# Nanobody changes against a phytocyanin domain protein

The target is a phytocyanin domain-containing protein from Apioideae.

Target sequence: MGQKVAITVPDTAPKQLATPAPVSSSGKDMSDDAVTTHIVGDEFGWSPSSGGASDYKAWASNRIFLVGDVLVFKFVNKLQDVALVPKSAYENCDTKKSAIAVYKTSPATVILNSAGYHYFTTTNPLMCDFGQQLVVNVRGR

Starting nanobody, numbered sequentially: QVQLVETGGGLVQPGGSLRLSCTASGFTISTKFMTWYRQAPGKQRELVAVINPSGDKTNYTDSVRGRFTISRDNTKNMVYLQMNSLKPEDTAVYYCNVVGSDSWGQGTQVTVSS

Computed backbone of the complex, before any changes:
């Protein structure tokens, strides 16, 4: 009689369906019901930046990201998108084959449904090289 | 009135060179990432080159890397595309634009043919 196999999920970027997340504007709450919505880049939005990836790193550094939280990316439709990618694609801007999920309609709403590092960029490698990149570290609740 | 006007296109033989110019009016390009796109007959518009606001960092699609050079002159509010070693595959209407803008000029036709 075989044993039930316990499967350990690796700490990788989450798989996302292109579905709208519930909108939440409530403040931070320590209950399991609380969801924080993070507007990526605040009023700057999702675009190449003169500071490069460090501008989004700075944006992220002031925040705590929890499982169930939502990222909202605002960009101009048609020419820009959001891609959830593996770490290696993020680091090398090799986005042609490696996207786990692509969000082509702004605002792009992404649910952070697992703990660990999540790597975001664009499918346009020319813009990835100009710092249209974000990494977030998602904590468990 | 915000406008982008592309000039410098023409008919050229394979291996030849052209320099495209983009004149912006109604806004200042000095803080903007600027691009060149092209659209070949029967194909979708594709990104060719991008340049940062200060002009010291550029990137290119693989098919033009090493042959095309994007540059800018912020004092003249202009963007350029130097195209060397032209191939028939480079035949297209070329457009400049601001990153994130869906407002297009008329473009300039480049035709590479013997």

All structures and outcomes here come from computational prediction, not measurement.

## CDR3 and the far end of CDR2

The first design is T58M/G100N/S101N. The binder's Thr58 grazes target Phe130, Gly100 grazes Val76 and Gln80, and Ser101 grazes Leu79. Checked in silico, this looks like a large upgrade, and it becomes the baseline. The pose shifts, and Asn100 hydrogen-bonds to target Ser47 and Gln80 while resting against Val76 and Gln80. Met58 and Asn101 stay peripheral, so the amide at 100 is a plausible contributor, though it isn't tested alone.

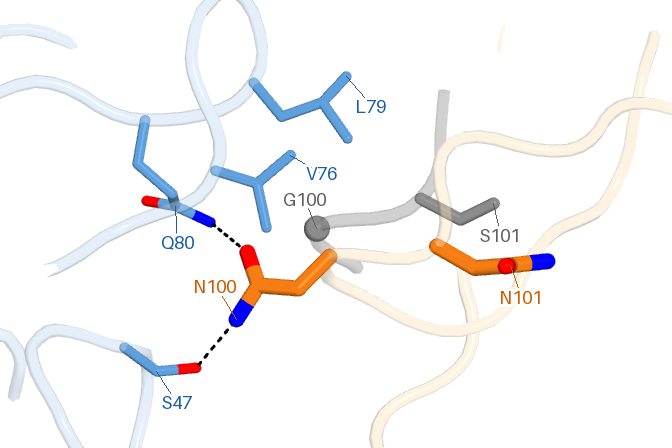
G100N/S101N near target Ser47, Val76, Leu79 and Gln80, with old side chains gray, new ones orange and target residues blue. Only one of the repeated predictions is pictured each time, with dashes for its possible hydrogen bonds; the text counts only contacts that most of the models share.

Next is N59D/N101L. Binder Asn59 hydrogen-bonds to target Asp129 and the Leu126 backbone and lies against Leu126 and Phe130, while Asn101 skims Leu79. Due to this pair, the predicted interaction is undermined. Leu101 remains marginal, and Asp59 loses both hydrogen bonds. It also puts a negative charge beside Asp129, so repulsion is a likely factor.

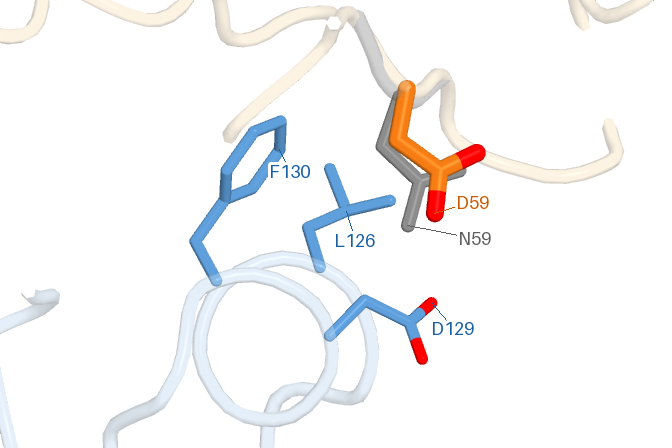
N59D near target Leu126, Asp129 and Phe130, with the old binder laid onto the new pose.

## Around the target's Pro48 and Phe130

F33Q/N52A replaces the binder's Phe33, which covers target Pro48, Ser49, Ser50 and Phe130, and Asn52, which leans on Phe130. The modelled interaction between the target and this variant suffers. Gln33 loses Ser50, Ala52 hardly reaches Phe130, and the pose moves, separating Asn100 from Gln80. A polar amide is probably a poor partner for the proline and phenylalanine rings.

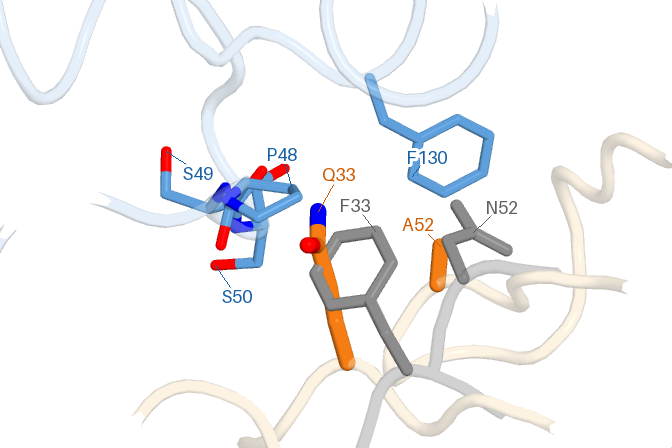
F33Q/N52A beside target Pro48, Ser49, Ser50 and Phe130.

F33V/N52V puts valine at those same two sites. The variant shows reduced predicted binding. Val52 keeps the Phe130 contact, but Val33 holds only Ser49. Valine is hydrophobic but seems too short to span this patch.

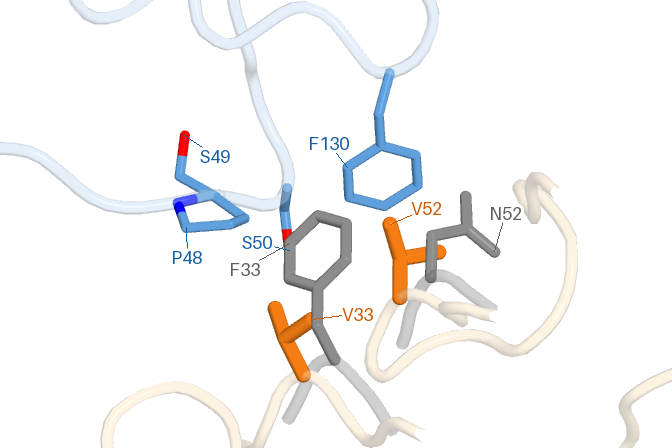
F33V/N52V beside target Pro48, Ser49, Ser50 and Phe130.

## The polar contacts at binder positions 59 and 100

N59F/N100G removes the amides that bond to target Leu126 and Asp129 on one side and Ser47 and Gln80 on the other. In silico, it looks like a major downgrade. No reliable pose emerges, so new contacts can't be read, but neither replacement has a side chain that could make those bonds.

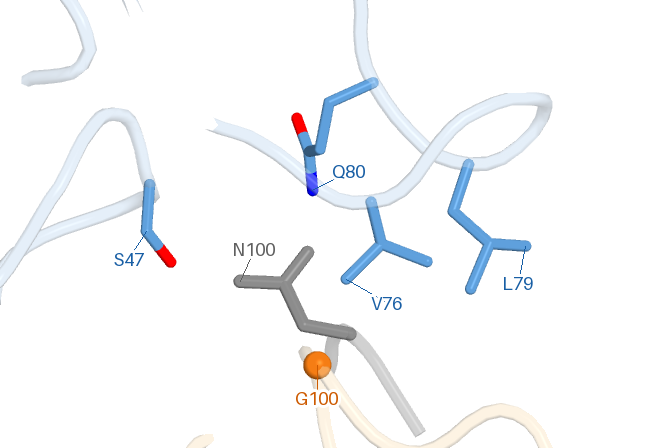
N100G near target Ser47, Val76, Leu79 and Gln80, with the variant laid onto the earlier pose.

T35Q/N59H/N100K changes both asparagines again, plus binder Thr35, which brushes target Met127. Due to these changes, the computed interaction is severely undermined. The placement is again uncertain. Histidine and lysine can both hydrogen-bond, so asparagine's size and geometry may matter as well as its polarity.

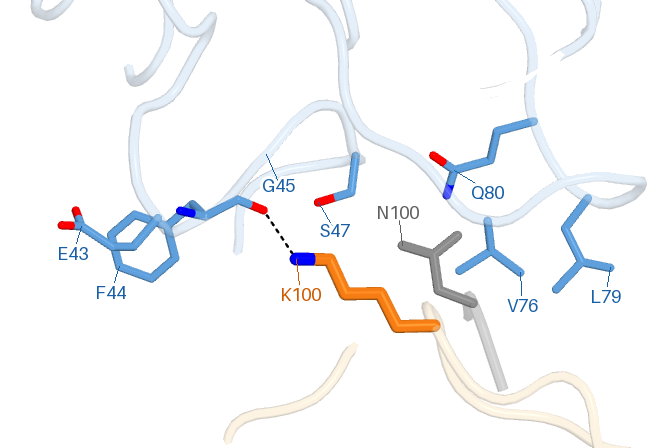
N100K near target Glu43, Phe44, Ser47 and Gln80.

K57H/N59W/N100E swaps the same pair along with binder Lys57, which bonds to the target's Asp129 backbone and lies along Phe130. The predicted interaction suffers badly. There is no trustworthy pose to explain why, although all three hydrogen-bonding residues have been replaced at once.

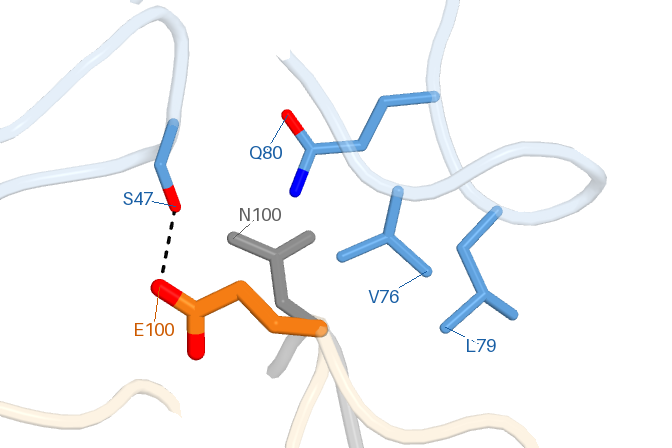
N100E near target Ser47, Val76, Leu79 and Gln80.

T35I/N52D/N100S alters Thr35 near target Met127, Asn52 on Phe130, and Asn100 with its bonds to Ser47 and Gln80. This variant shows weaker modelled binding. The pose shifts, bringing binder Ile35, Tyr37 and Trp104 onto Leu79, while Asp52 only grazes Phe130 and Ser100 only grazes Val76. The added hydrophobic contact apparently doesn't pay for what is lost.

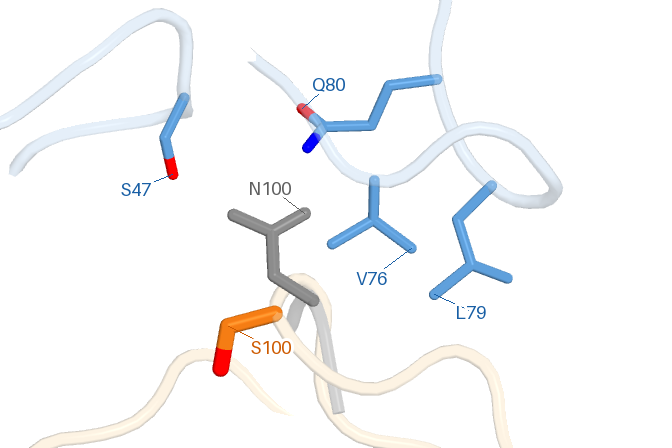
N100S near target Ser47, Val76, Leu79 and Gln80.

## CDR1 and the neighboring loops

F33L/M58R changes Phe33, on target Pro48 through Ser50 and Phe130, and Met58, at the fringe of Phe130. Checked computationally, it looks like an upgrade and becomes the baseline. Leu33 keeps Pro48, Ser49 and Phe130, and Arg58 stays peripheral. Elsewhere, binder Lys57 gains a salt bridge to Asp129 and Asp102 meets Val76, while Asn52 and Asn59 ease off Phe130. A smaller hydrophobe at 33 may let the loops settle differently, but Arg58 could contribute too.

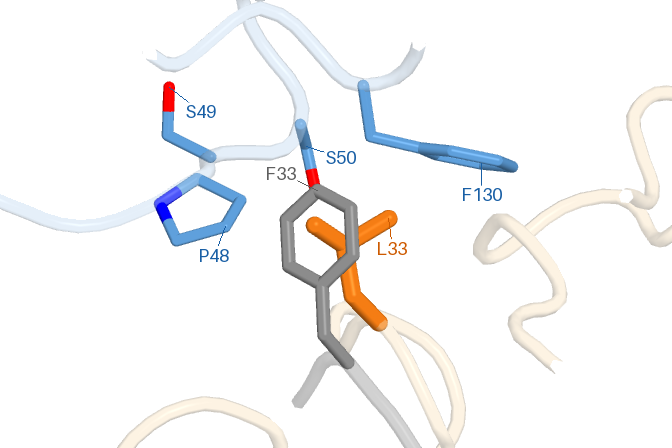
F33L beside target Pro48, Ser49, Ser50 and Phe130.

In V50L/N52I/N100R, binder Val50 starts against target Leu126 and Phe130, Asn52 just within reach of Phe130, and Asn100 against Ser47. Due to the three changes, the predicted interaction is heavily undermined. Leu50 keeps both partners, Ile52 meets Phe130, and Arg100 retains Ser47 while bonding to the Phe44 backbone. These contacts don't explain the drop.

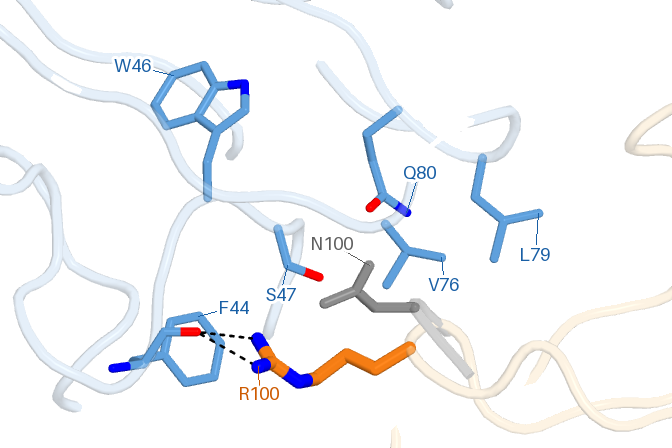
N100R near target Phe44, Trp46, Ser47 and Gln80.

L33A/D102N trims Leu33, which sits on target Pro48, Ser49 and Phe130, and neutralizes Asp102, next to Val76. The computed interaction suffers greatly. Ala33 and Asn102 make only glancing contacts, and binder Lys57 and Asn59 both lose their bonds to Asp129. A methyl group probably leaves the patch underfilled.

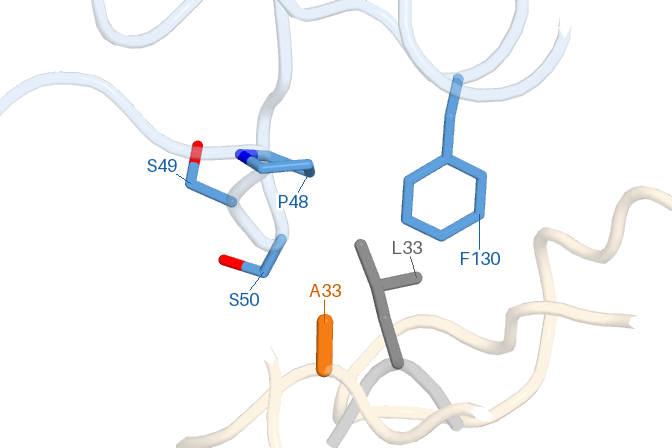
L33A beside target Pro48, Ser49, Ser50 and Phe130.

T31V/N59Y changes Thr31, which skims target Ser50, and Asn59, which touches Leu126 and bonds to Asp129. The variant shows sharply reduced predicted binding. Val31 stays marginal. Tyr59 lies against Leu126 and Phe130, but the hydrogen bond to Asp129 goes, as does the Lys57 salt bridge. Ring contact seems a poor trade for those polar links.

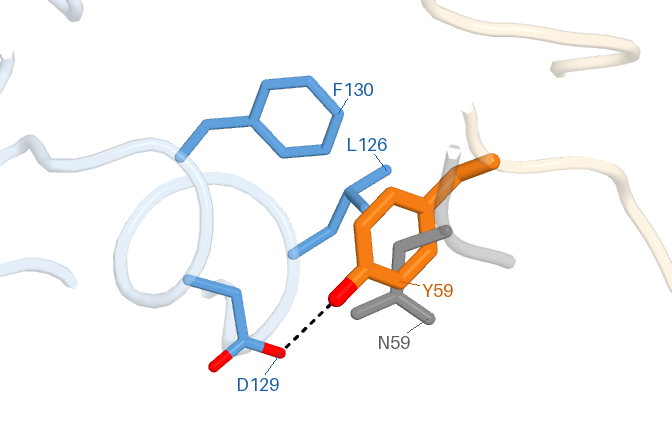
N59Y near target Leu126, Asp129 and Phe130.

L33Y/I51V replaces Leu33, on target Pro48, Ser49 and Phe130, and Ile51, which hardly reaches Phe130. In silico, this looks like a steep downgrade. The binder can't be placed with confidence. Tyrosine may be too bulky or polar here, though Val51's part is unknown.

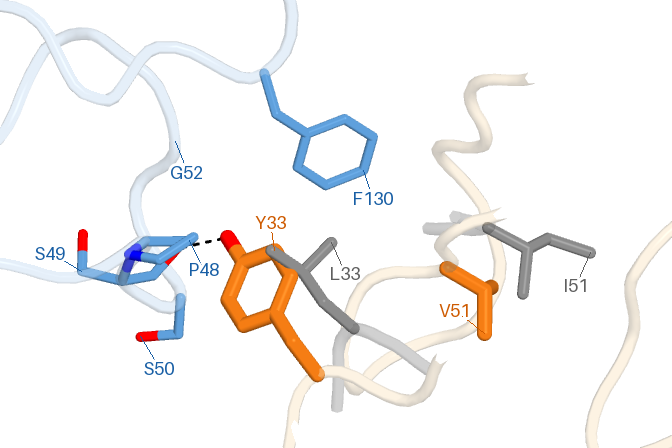
L33Y/I51V near target Pro48, Ser49, Ser50 and Phe130.

L33F/N100G/D102N changes Leu33 on that same patch, Asn100 on target Ser47, and Asp102 on Val76. Due to this combination, the modelled interaction is strongly undermined. Phe33 regains Ser50 and Asn102 keeps Val76, but Gly100 gives up Ser47 and the Lys57 salt bridge disappears. Since Phe33 was tolerated earlier, the missing side chain at 100 is a reasonable suspect.

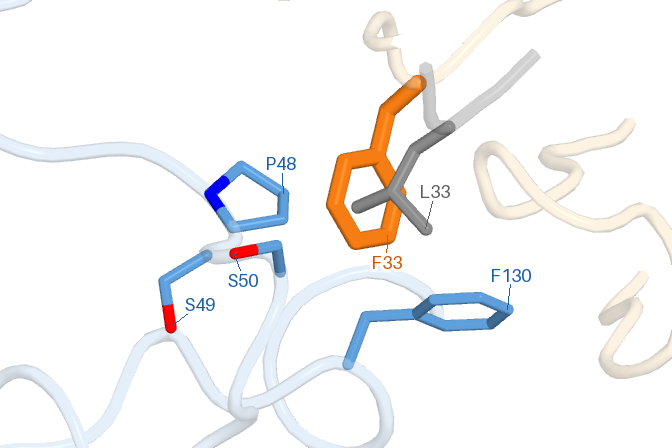
L33F beside target Pro48, Ser49, Ser50 and Phe130.

L33I/I51T alters Leu33, against target Pro48, Ser49 and Phe130, and Ile51, at the edge of Phe130. The predicted interaction benefits, making this the baseline. Ile33 keeps all three partners, Thr51 stays peripheral, and binder Asn100 recovers a hydrogen bond to Gln80. Isoleucine's branching may fit better, but the two changes can't be separated.

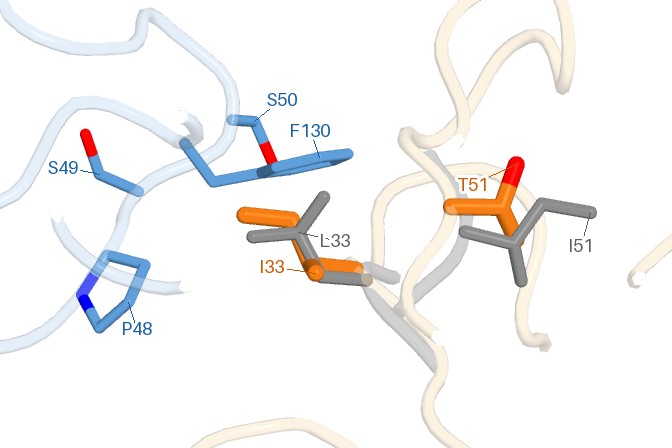
L33I/I51T beside target Pro48, Ser49, Ser50 and Phe130.

## Between the target's Pro48 and Met127

I33L/V99L changes Ile33, on target Pro48, Ser49 and Phe130, and Val99, which bridges Pro48 and Met127. This variant shows reduced computed binding. Leu33 trades Pro48 for Ser50, and Leu99 loses Met127. Leu33 has reached Pro48 before, so the longer side chain at 99 may be disturbing the fit.

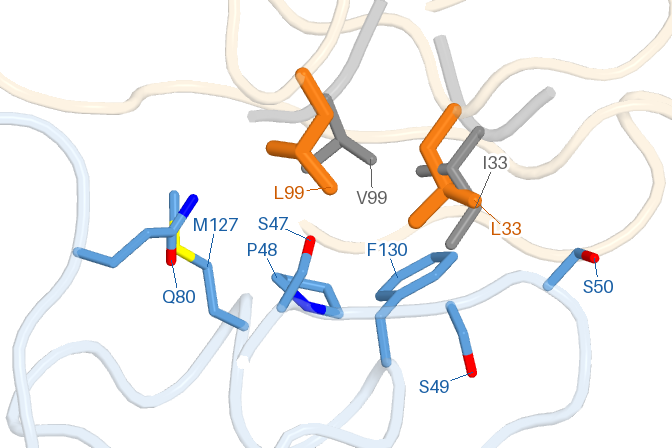
I33L/V99L near target Pro48, Ser49, Ser50, Met127 and Phe130.

N52H/V99D replaces Asn52, which grazes target Phe130, and Val99 with its Pro48 and Met127 contacts. Checked in silico, it looks like a big downgrade. The pose shifts, His52 meets Phe130 and bonds to the Ser50 backbone, and Asp99 makes a backbone hydrogen bond to Ser47. However, both of Val99's contacts vanish, and Asn100 loses Ser47 and its bond to Gln80. A charge is probably ill-suited to this nonpolar spot.

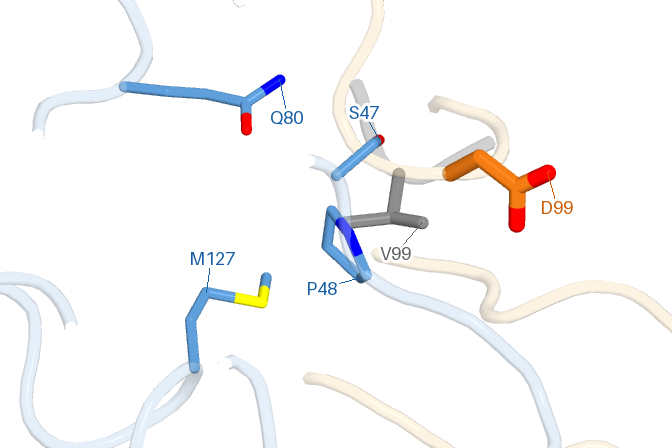
V99D near target Ser47, Pro48, Gln80 and Met127.

## What this target wants from a binder

The best design carries F33I/I51T/T58R/G100N/S101N relative to the start. It is predicted to bind far better, with a confidently modelled interface.

Final sequence: QVQLVETGGGLVQPGGSLRLSCTASGFTISTKIMTWYRQAPGKQRELVAVTNPSGDKRNYTDSVRGRFTISRDNTKNMVYLQMNSLKPEDTAVYYCNVVNNDSWGQGTQVTVSS

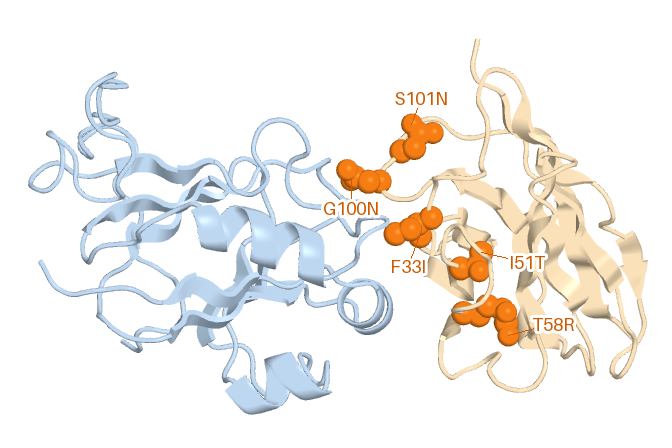
The final complex, with the target pale blue, the binder pale orange and side chains that differ from the start as orange spheres.

The predictions favor a hydrophobic center with well-placed polar contacts on either side. Binder position 33 does best with a medium aliphatic residue, isoleucine or leucine, over target Pro48, Ser49 and Phe130. Compact Val99 bridges Pro48 and Met127, while Leu47 and Val50 cover the helical patch of Leu126, Met127 and Phe130, and Trp104 meets Leu79.

On one side, target Asp129 pairs with the binder's positive Lys57 and neutral Asn59. On the other, binder Asn100 rests on Ser47 and hydrogen-bonds to Gln80. Every design replacing Asn52, Asn59 or Asn100 ranks lower, although Asn52 makes little contact in the final model.

The predictions argue against an acid or a ring at 59, a very small or polar residue at 33, and a longer or charged one at 99. Extra contacts alone are no guarantee of a better result. Because changes always come in groups, these preferences are inferences, and the individual value of Thr51, Arg58 and Asn101 remains unknown.